Variants of a minibinder against Fusobacterium nucleatum FabZ

The target was 3-hydroxyacyl-[acyl-carrier-protein] dehydratase FabZ from Fusobacterium nucleatum subsp. nucleatum.

Target sequence: MLDILEIMKRIPHRYPFLLVDRILEMDKEAQIIKGKKNVTMNEEFFNGHFPGHPIMPGVLIIEGMAQCLGVMVMENFPGKVPYFAAIENAKFKNPVKPGDTLIYDVKVDKVKRNFVKATGKTYVDDAVVAEASFTFVIADM

Starting binder sequence: GLTKAEWFESAADFPNGIYYWIYARFNPKHKKEYLKEVKKIAEKLKKRGLYWEYDTLERLLRS

Predicted starting complex, target first:
């Protein structure tokens, strides 16, 4: 289990777009990682999304899964930073609202040089709210 | 609306815009270059009708 201070040492993401609060499980041999984020009404991304009807943007759920992946993989790329190369398969099954706790569950599918392919699912109360496949490219800043 | 390809491209572009903004804060020597990338992405998202994503990047540029 890693707290926010350990997370901040491992990835460059910061307020207001650091979207993982804790790492719950990390298995480097199996290449899986689980993390969590508490979604509150004070999130910057509720600004305008939507007036009177706060719903977390789906692309930021994918971003949260990707940050979770980064906590496990960025140690293998010291001094470098991630970008998205692609998002391939995205499904949003239930809206995410203030008061929800997201559980990110991410698996590395393949690593090719500086490209990392992964698949993730995100849960609220043991129900899938989002799933996606994506590719990070890790490059010099 | 957007095609599927445009949607997936934009879904990657938006967080990449945020990443350029974050990295600009880490790297003052290249700050101007990174903020230029944020602006390019913001305009692309605006042209696609992704106004919330555009407004978000514009707020970051003003901060």
């Amino acid at each position: 289990m890693l707290d926010i201070l350990e997370i901040m040492k491992r990835i460059p993401h910061r307020y207001p777009f650091l979207l993982v609060d804790r790492i719950l499980e990390m298995d480097k041999e199996a290449q899986i990682i689980k993390g969590k984020k508490n979604v509150t009404m004070n999130e910057e991304f509720f600004n305008g999304h939507f007036p009177g009807h706060p719903i977390m943007p789906g692309v930021l759920i994918i971003e949260g899964m990707a940050q979770c992946l980064g906590v496990m993989v960025m140690e293998n790329f010291p001094g470098k930073v991630p970008y998205f190369a692609a998002i391939e398969n995205a499904k949003f099954k239930n809206p995410v609202k203030p008061g929800d706790t997201l559980i990110y569950d991410v698996k590395v599918d393949k690593v090719k040089r500086n490209f990392v392919k992964a698949t993730g699912k995100t849960y609220v109360d043991d129900a899938v709210v989002a799933e996606a496949s994506f590719t990070f490219v890790i490059a010099d800043m | 609306g957007l095609t599927k390809a445009e949607w997936f491209e934009s879904a990657a572009d938006f967080p990449n815009g945020i990443y350029y903004w974050i990295y600009a804060r880490f790297n003052p020597k290249h700050k101007k270059e990174y903020l230029k990338e944020v602006k390019k992405i913001a305009e692309k998202l605006k042209k696609r009708g992704l106004y919330w994503e555009y407004d978000t990047l514009e707020r970051l540029l003003r901060s």

Every structure and outcome here was predicted, and none was measured.

In the first trial, introducing W7F into helix 1 of the binder was predicted to lower binding relative to the starting design, which served as the reference. The tryptophan had rested against target A90 and F92, whereas phenylalanine only grazed F92. The smaller ring probably lacked the reach to cover this nonpolar patch of loop. W7 was kept.

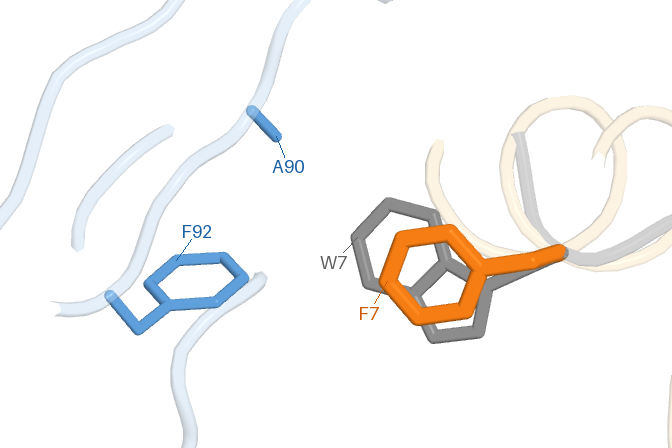
W7F beside target A90 and F92, with the old side chain in gray, the new one in orange and target residues in blue. In every panel, a dashed line is a polar contact in that particular model; the text follows the consensus of the predictions, so the two can differ.

The computed outcome of T56R, in binder helix 3, was a large loss of binding. Threonine had made only glancing contact with target F17 and E44. Arginine formed a salt bridge with target E44 and a hydrogen bond to the backbone of target N47. Elsewhere, binder Y19 and I22 gained contact with target F17, but binder F14, P15 and W21 lost target L60, V59 and P16, respectively. The long side chain may have disturbed the seating of helix 1 for the sake of a glutamate already paired with binder R59. T56 stayed.

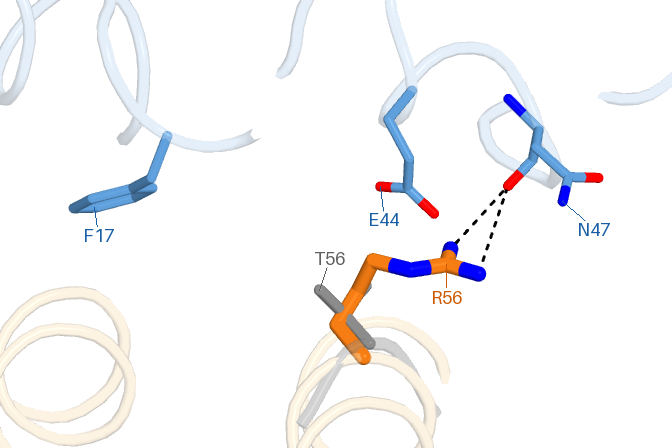
T56R with target F17, E44 and N47.

The F8Y variant, in helix 1, was expected to leave the binder better able to bind the target. Tyrosine preserved the ring's packing against target I87, E88 and A90 and added hydrogen bonds to the backbone of target N89 and A90. The benefit probably came from the hydroxyl, which found polar partners where a target strand runs into a loop, at no cost in packing. This variant became the reference.

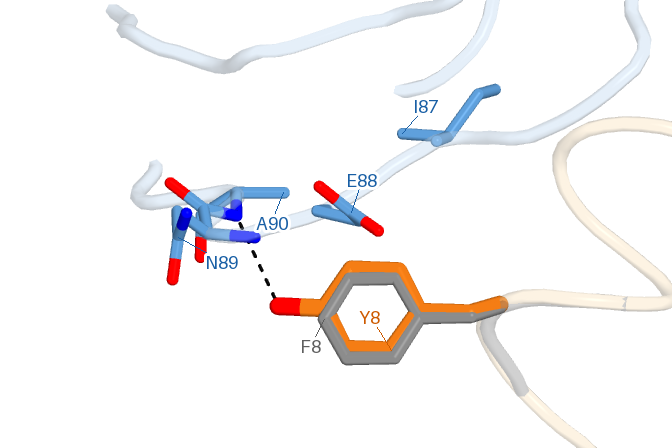
F8Y with target I87, E88, N89 and A90.

Predicted binding after W21D, also in helix 1, was far worse than that of the reference. Tryptophan had lain against target P16, a common pairing of an aromatic face with a proline ring. With aspartate, the binder could not be placed on the target with confidence, so no new contacts could be trusted. Replacing a broad hydrophobic surface with a short, charged group may have harmed the interface, the binder's own fold, or both. The mutation was dropped.

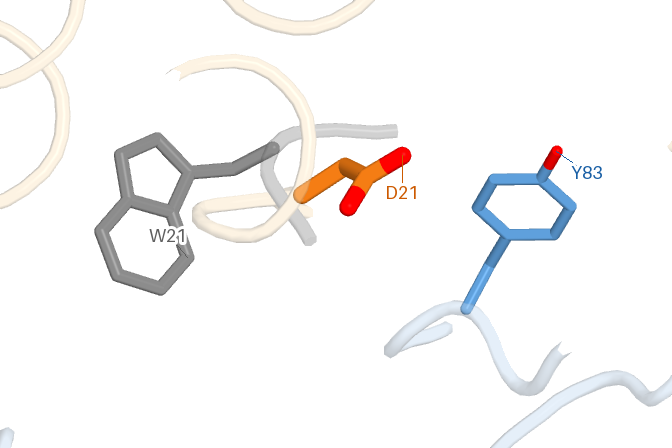
W21D with target Y83, showing the old binder laid onto the new pose.

F26Q, at the end of helix 1, was flagged in the prediction as probably binding more tightly than the reference. Phenylalanine had leaned on target R14. Glutamine instead hydrogen-bonded to the backbone of target P12 and lay against target M141. A flexible amide able to reach the loop backbone seemed to suit this spot better than a ring. F26Q joined F8Y in the reference.

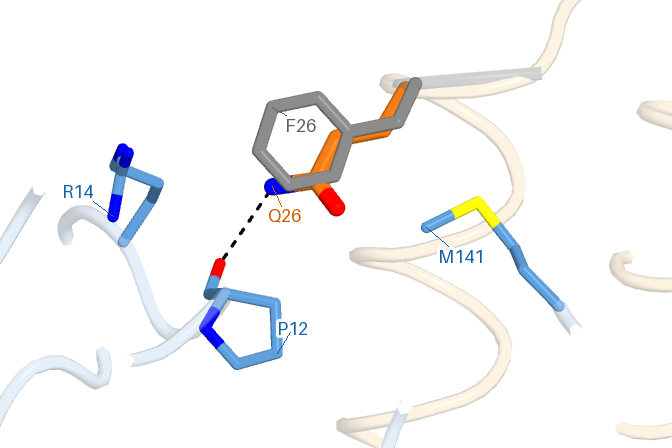
F26Q with target P12, R14 and M141.

Introducing Y20F into helix 1 lowered predicted binding. Both rings sat against target Y83, and no hydrogen bond to the target had been seen for the hydroxyl, so the local contacts did not explain the result. Nearby, binder Y19 exchanged target P82 for F136 and binder I22 gained target H13, while binder W21 and Y23 lost target P16 and P12, respectively. That rearrangement may have been unfavorable overall. Y20 was retained.

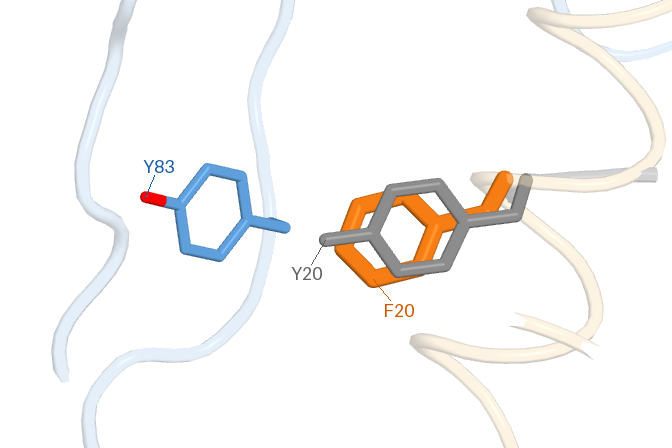
Y20F with target Y83.

The modelled outcome of N27M, in the loop after helix 1, was a large loss of binding. Methionine contacted target M141, as asparagine had. Farther away, binder Y8, P15 and Y19 lost their packing with target A90, V59 and F84, respectively, although binder W7, A12 and R59 picked up contacts. These shifts did not clearly account for the size of the loss. Asparagine often supports the turn at a helix end, and may have done so here. The reference was unchanged.

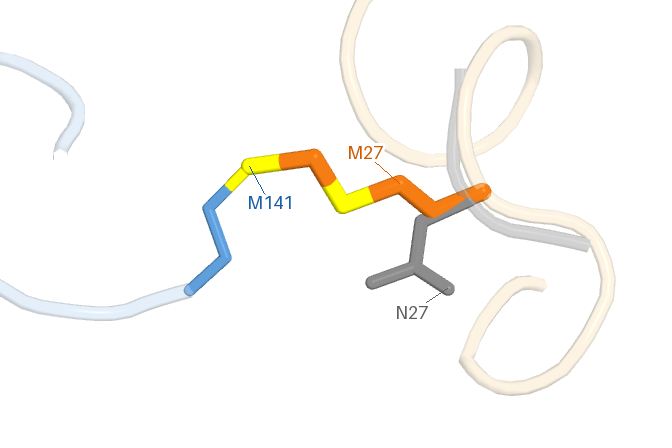
N27M with target M141.

The Y8N variant was predicted to leave the binder less able to bind the target. Asparagine kept contact with target I87 but gave up the packing against E88 and A90 and the hydrogen bonds to the N89 and A90 backbone. A new contact between binder A12 and target F84 did not compensate. Together with F8Y, this suggested that a polar group helped here when a ring carried it far enough to meet the backbone. Y8 remained.

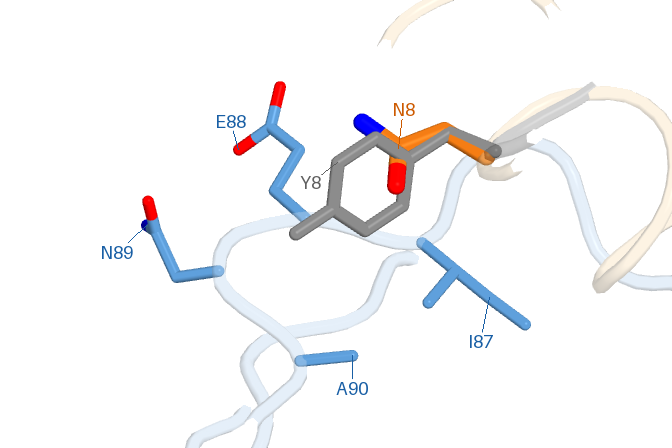
Y8N with target I87, E88, N89 and A90.

Computed binding after Y19H, in helix 1, was on par with that of the reference. Tyrosine had nestled among target H13, E63, P82, Y83 and F84 and hydrogen-bonded to E63. Histidine kept that bond but packed only against E63 and F84. Binder W7, P15 and I22 gained contacts, while F14, Y23 and Q26 lost some. A ring that could still donate a hydrogen bond to the glutamate appeared sufficient. With no gain, Y19 was left in place.

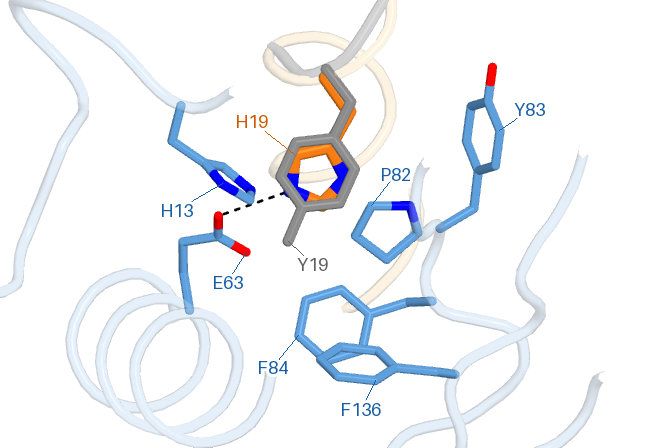
Y19H with target H13, E63, P82, Y83, F84 and F136.

P15L, in the middle of helix 1, was flagged by the modelling as probably slightly tighter than the reference. Leucine maintained proline's contacts with target V59 and F84 and also reached target E63. It probably filled the space better, and it restored the backbone NH that proline cannot offer a helix. Binder W7 lost target A90 and binder F14 lost target L60, which may have limited the benefit. P15L was carried forward with F8Y and F26Q.

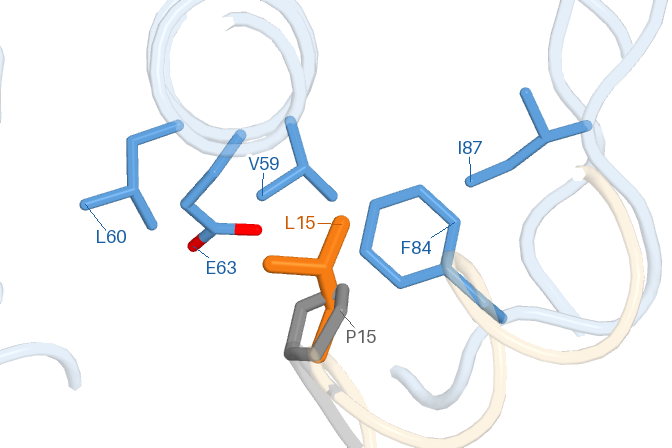
P15L with target V59, L60, E63, F84 and I87.

Introducing I18M into helix 1 left predicted binding intact. Isoleucine had touched target F17, and the longer methionine extended to target L60 and E63 as well. Binder T56 gained target F17 and binder L60 gained target P16, while binder Q26 lost target M141. The wider contact brought no clear advantage, perhaps because ordering a flexible side chain has its own cost. The reference kept I18.

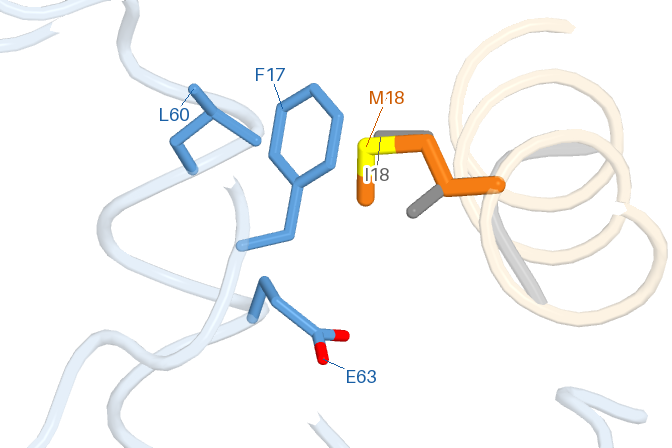
I18M with target F17, L60 and E63.

The predicted outcome of W52E, in helix 3, was a loss of binding. Tryptophan had spanned target F45, G48, H49 and P57 and hydrogen-bonded to the backbone of target N47. Glutamate held on to only G48 and H49. Binder R59 also came away from target N47, though binder W7 regained target A90. The site seemed to call for the indole's broad face and NH donor, neither of which a carboxylate supplies. W52 was kept.

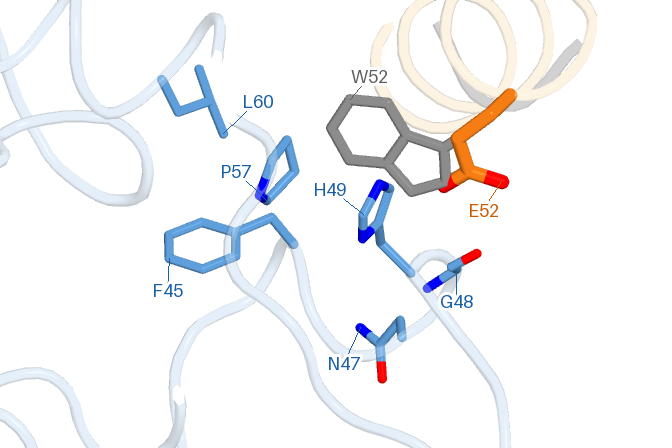
W52E with target F45, N47, G48, H49, P57 and L60.

The Y23V variant, late in helix 1, was expected to leave the binder less able to bind the target. Tyrosine had fitted among target P12, V81, Y83 and M141, with a hydrogen bond to the backbone of target P82. Valine made no consistent contact. Binder Y19 now met target P12 and V81, losing its hydrogen bonds to target H13 and E63 and its packing against E63. Valine was probably too short to reach the target, and its branching is less favorable in a helix. The mutation was set aside.

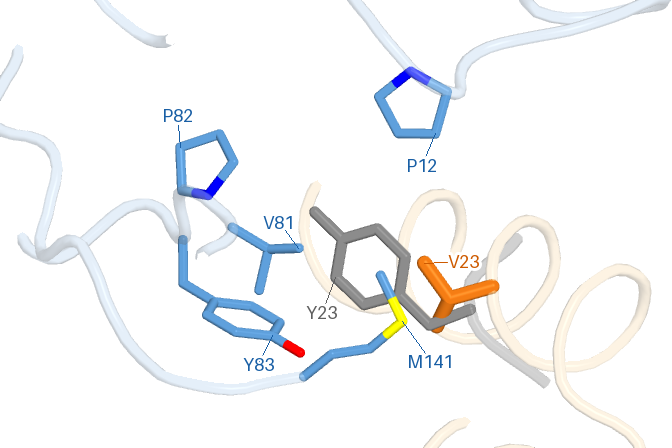
Y23V with target P12, V81, P82, Y83 and M141.

Modelled binding after F14W, in helix 1, was level with that of the reference. Phenylalanine had contacted target V59, and tryptophan covered target L60 too. Binder W7 and A11 also gained contacts, but at the far end of the helix binder Y23 and Q26 both lost target M141. Gains at one end may have been offset at the other. F14 stayed.

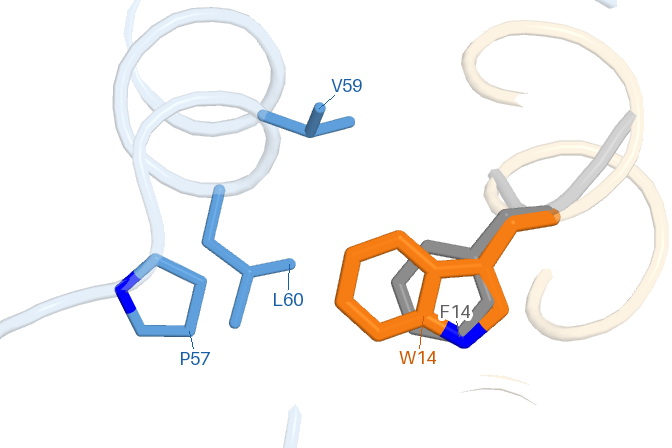
F14W with target P57, V59 and L60.

N16E, in helix 1, was flagged as probably indistinguishable from the reference in predicted binding. Glutamate retained the packing and backbone hydrogen bond with target F84 but no longer touched target Y83. Binder A11, A12 and Y19 gained target V59, A86 and F136, respectively. The backbone bond, which either side chain could accept, seemed to matter more than charge. N16 was retained.

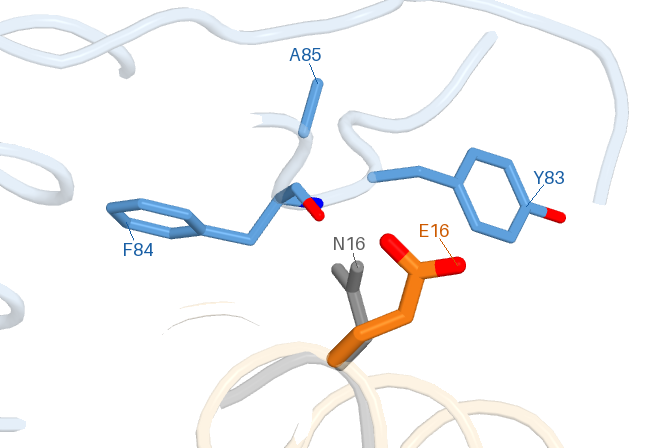
N16E with target Y83, F84 and A85.

Introducing Y23M was predicted to leave binding essentially intact. Of tyrosine's partners, methionine kept only target P12, and the bond to the target P82 backbone disappeared. Binder I22 gained target P12, and binder Y19 again met target P12 and V81 at the expense of its hydrogen bonds to target H13 and E63. Since valine had caused the same shift, those lost bonds could not alone explain the Y23V result. Methionine's longer nonpolar reach and better fit to a helix were likelier reasons for the difference. The reference kept Y23.

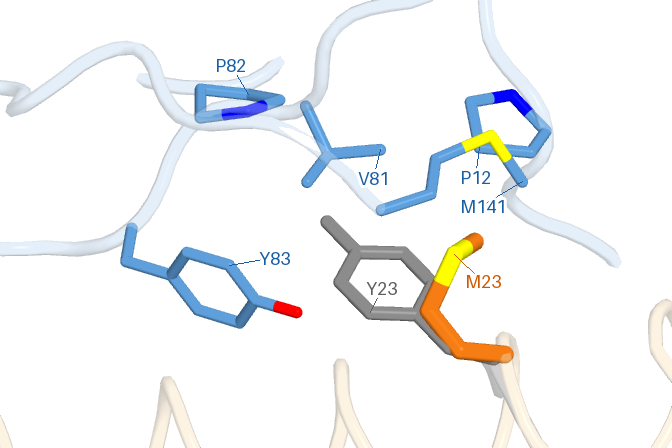
Y23M with target P12, V81, P82, Y83 and M141.

The best design overall carried F8Y, P15L and F26Q. It was predicted to bind far better than the starting design, and its interface was modelled with confidence.

Final binder sequence: GLTKAEWYESAADFLNGIYYWIYARQNPKHKKEYLKEVKKIAEKLKKRGLYWEYDTLERLLRS

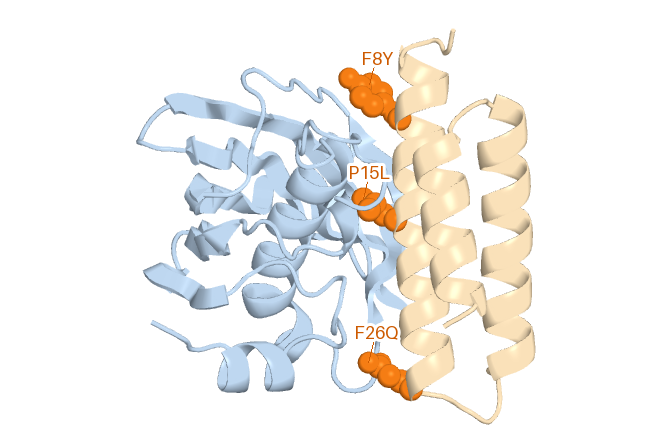
The final complex, with the target in pale blue, the binder in pale orange and the side chains from F8Y, P15L and F26Q as orange spheres.

The predictions favored an interface carried by binder helix 1, with hydrophobic packing reinforced by hydrogen bonds to the target backbone. On the binder, that meant tryptophan at position 7 against target F92, tyrosine at 8 reaching the backbone of target N89 and A90, and glutamine at 26 reaching that of target P12. Leucine was slightly preferred to proline at 15, beside target V59 and F84. Position 19 accepted tyrosine or histidine bonded to target E63, and position 23 suited a long side chain, tyrosine or methionine, against target P12. Binder Y20, W21 and N27 each outperformed the replacement tried, while positions 14, 16 and 18 tolerated related side chains. From helix 3, W52 covered the target surface around G48 and H49, and R59 paired with target E44.

The predictions argued against shortening binder residues 7, 8 and 23 until they no longer reached their partners, replacing W21 or W52 with an acid, and placing methionine at 27 or arginine at 56. They favored added contacts mainly when the rest of the interface stayed largely in place.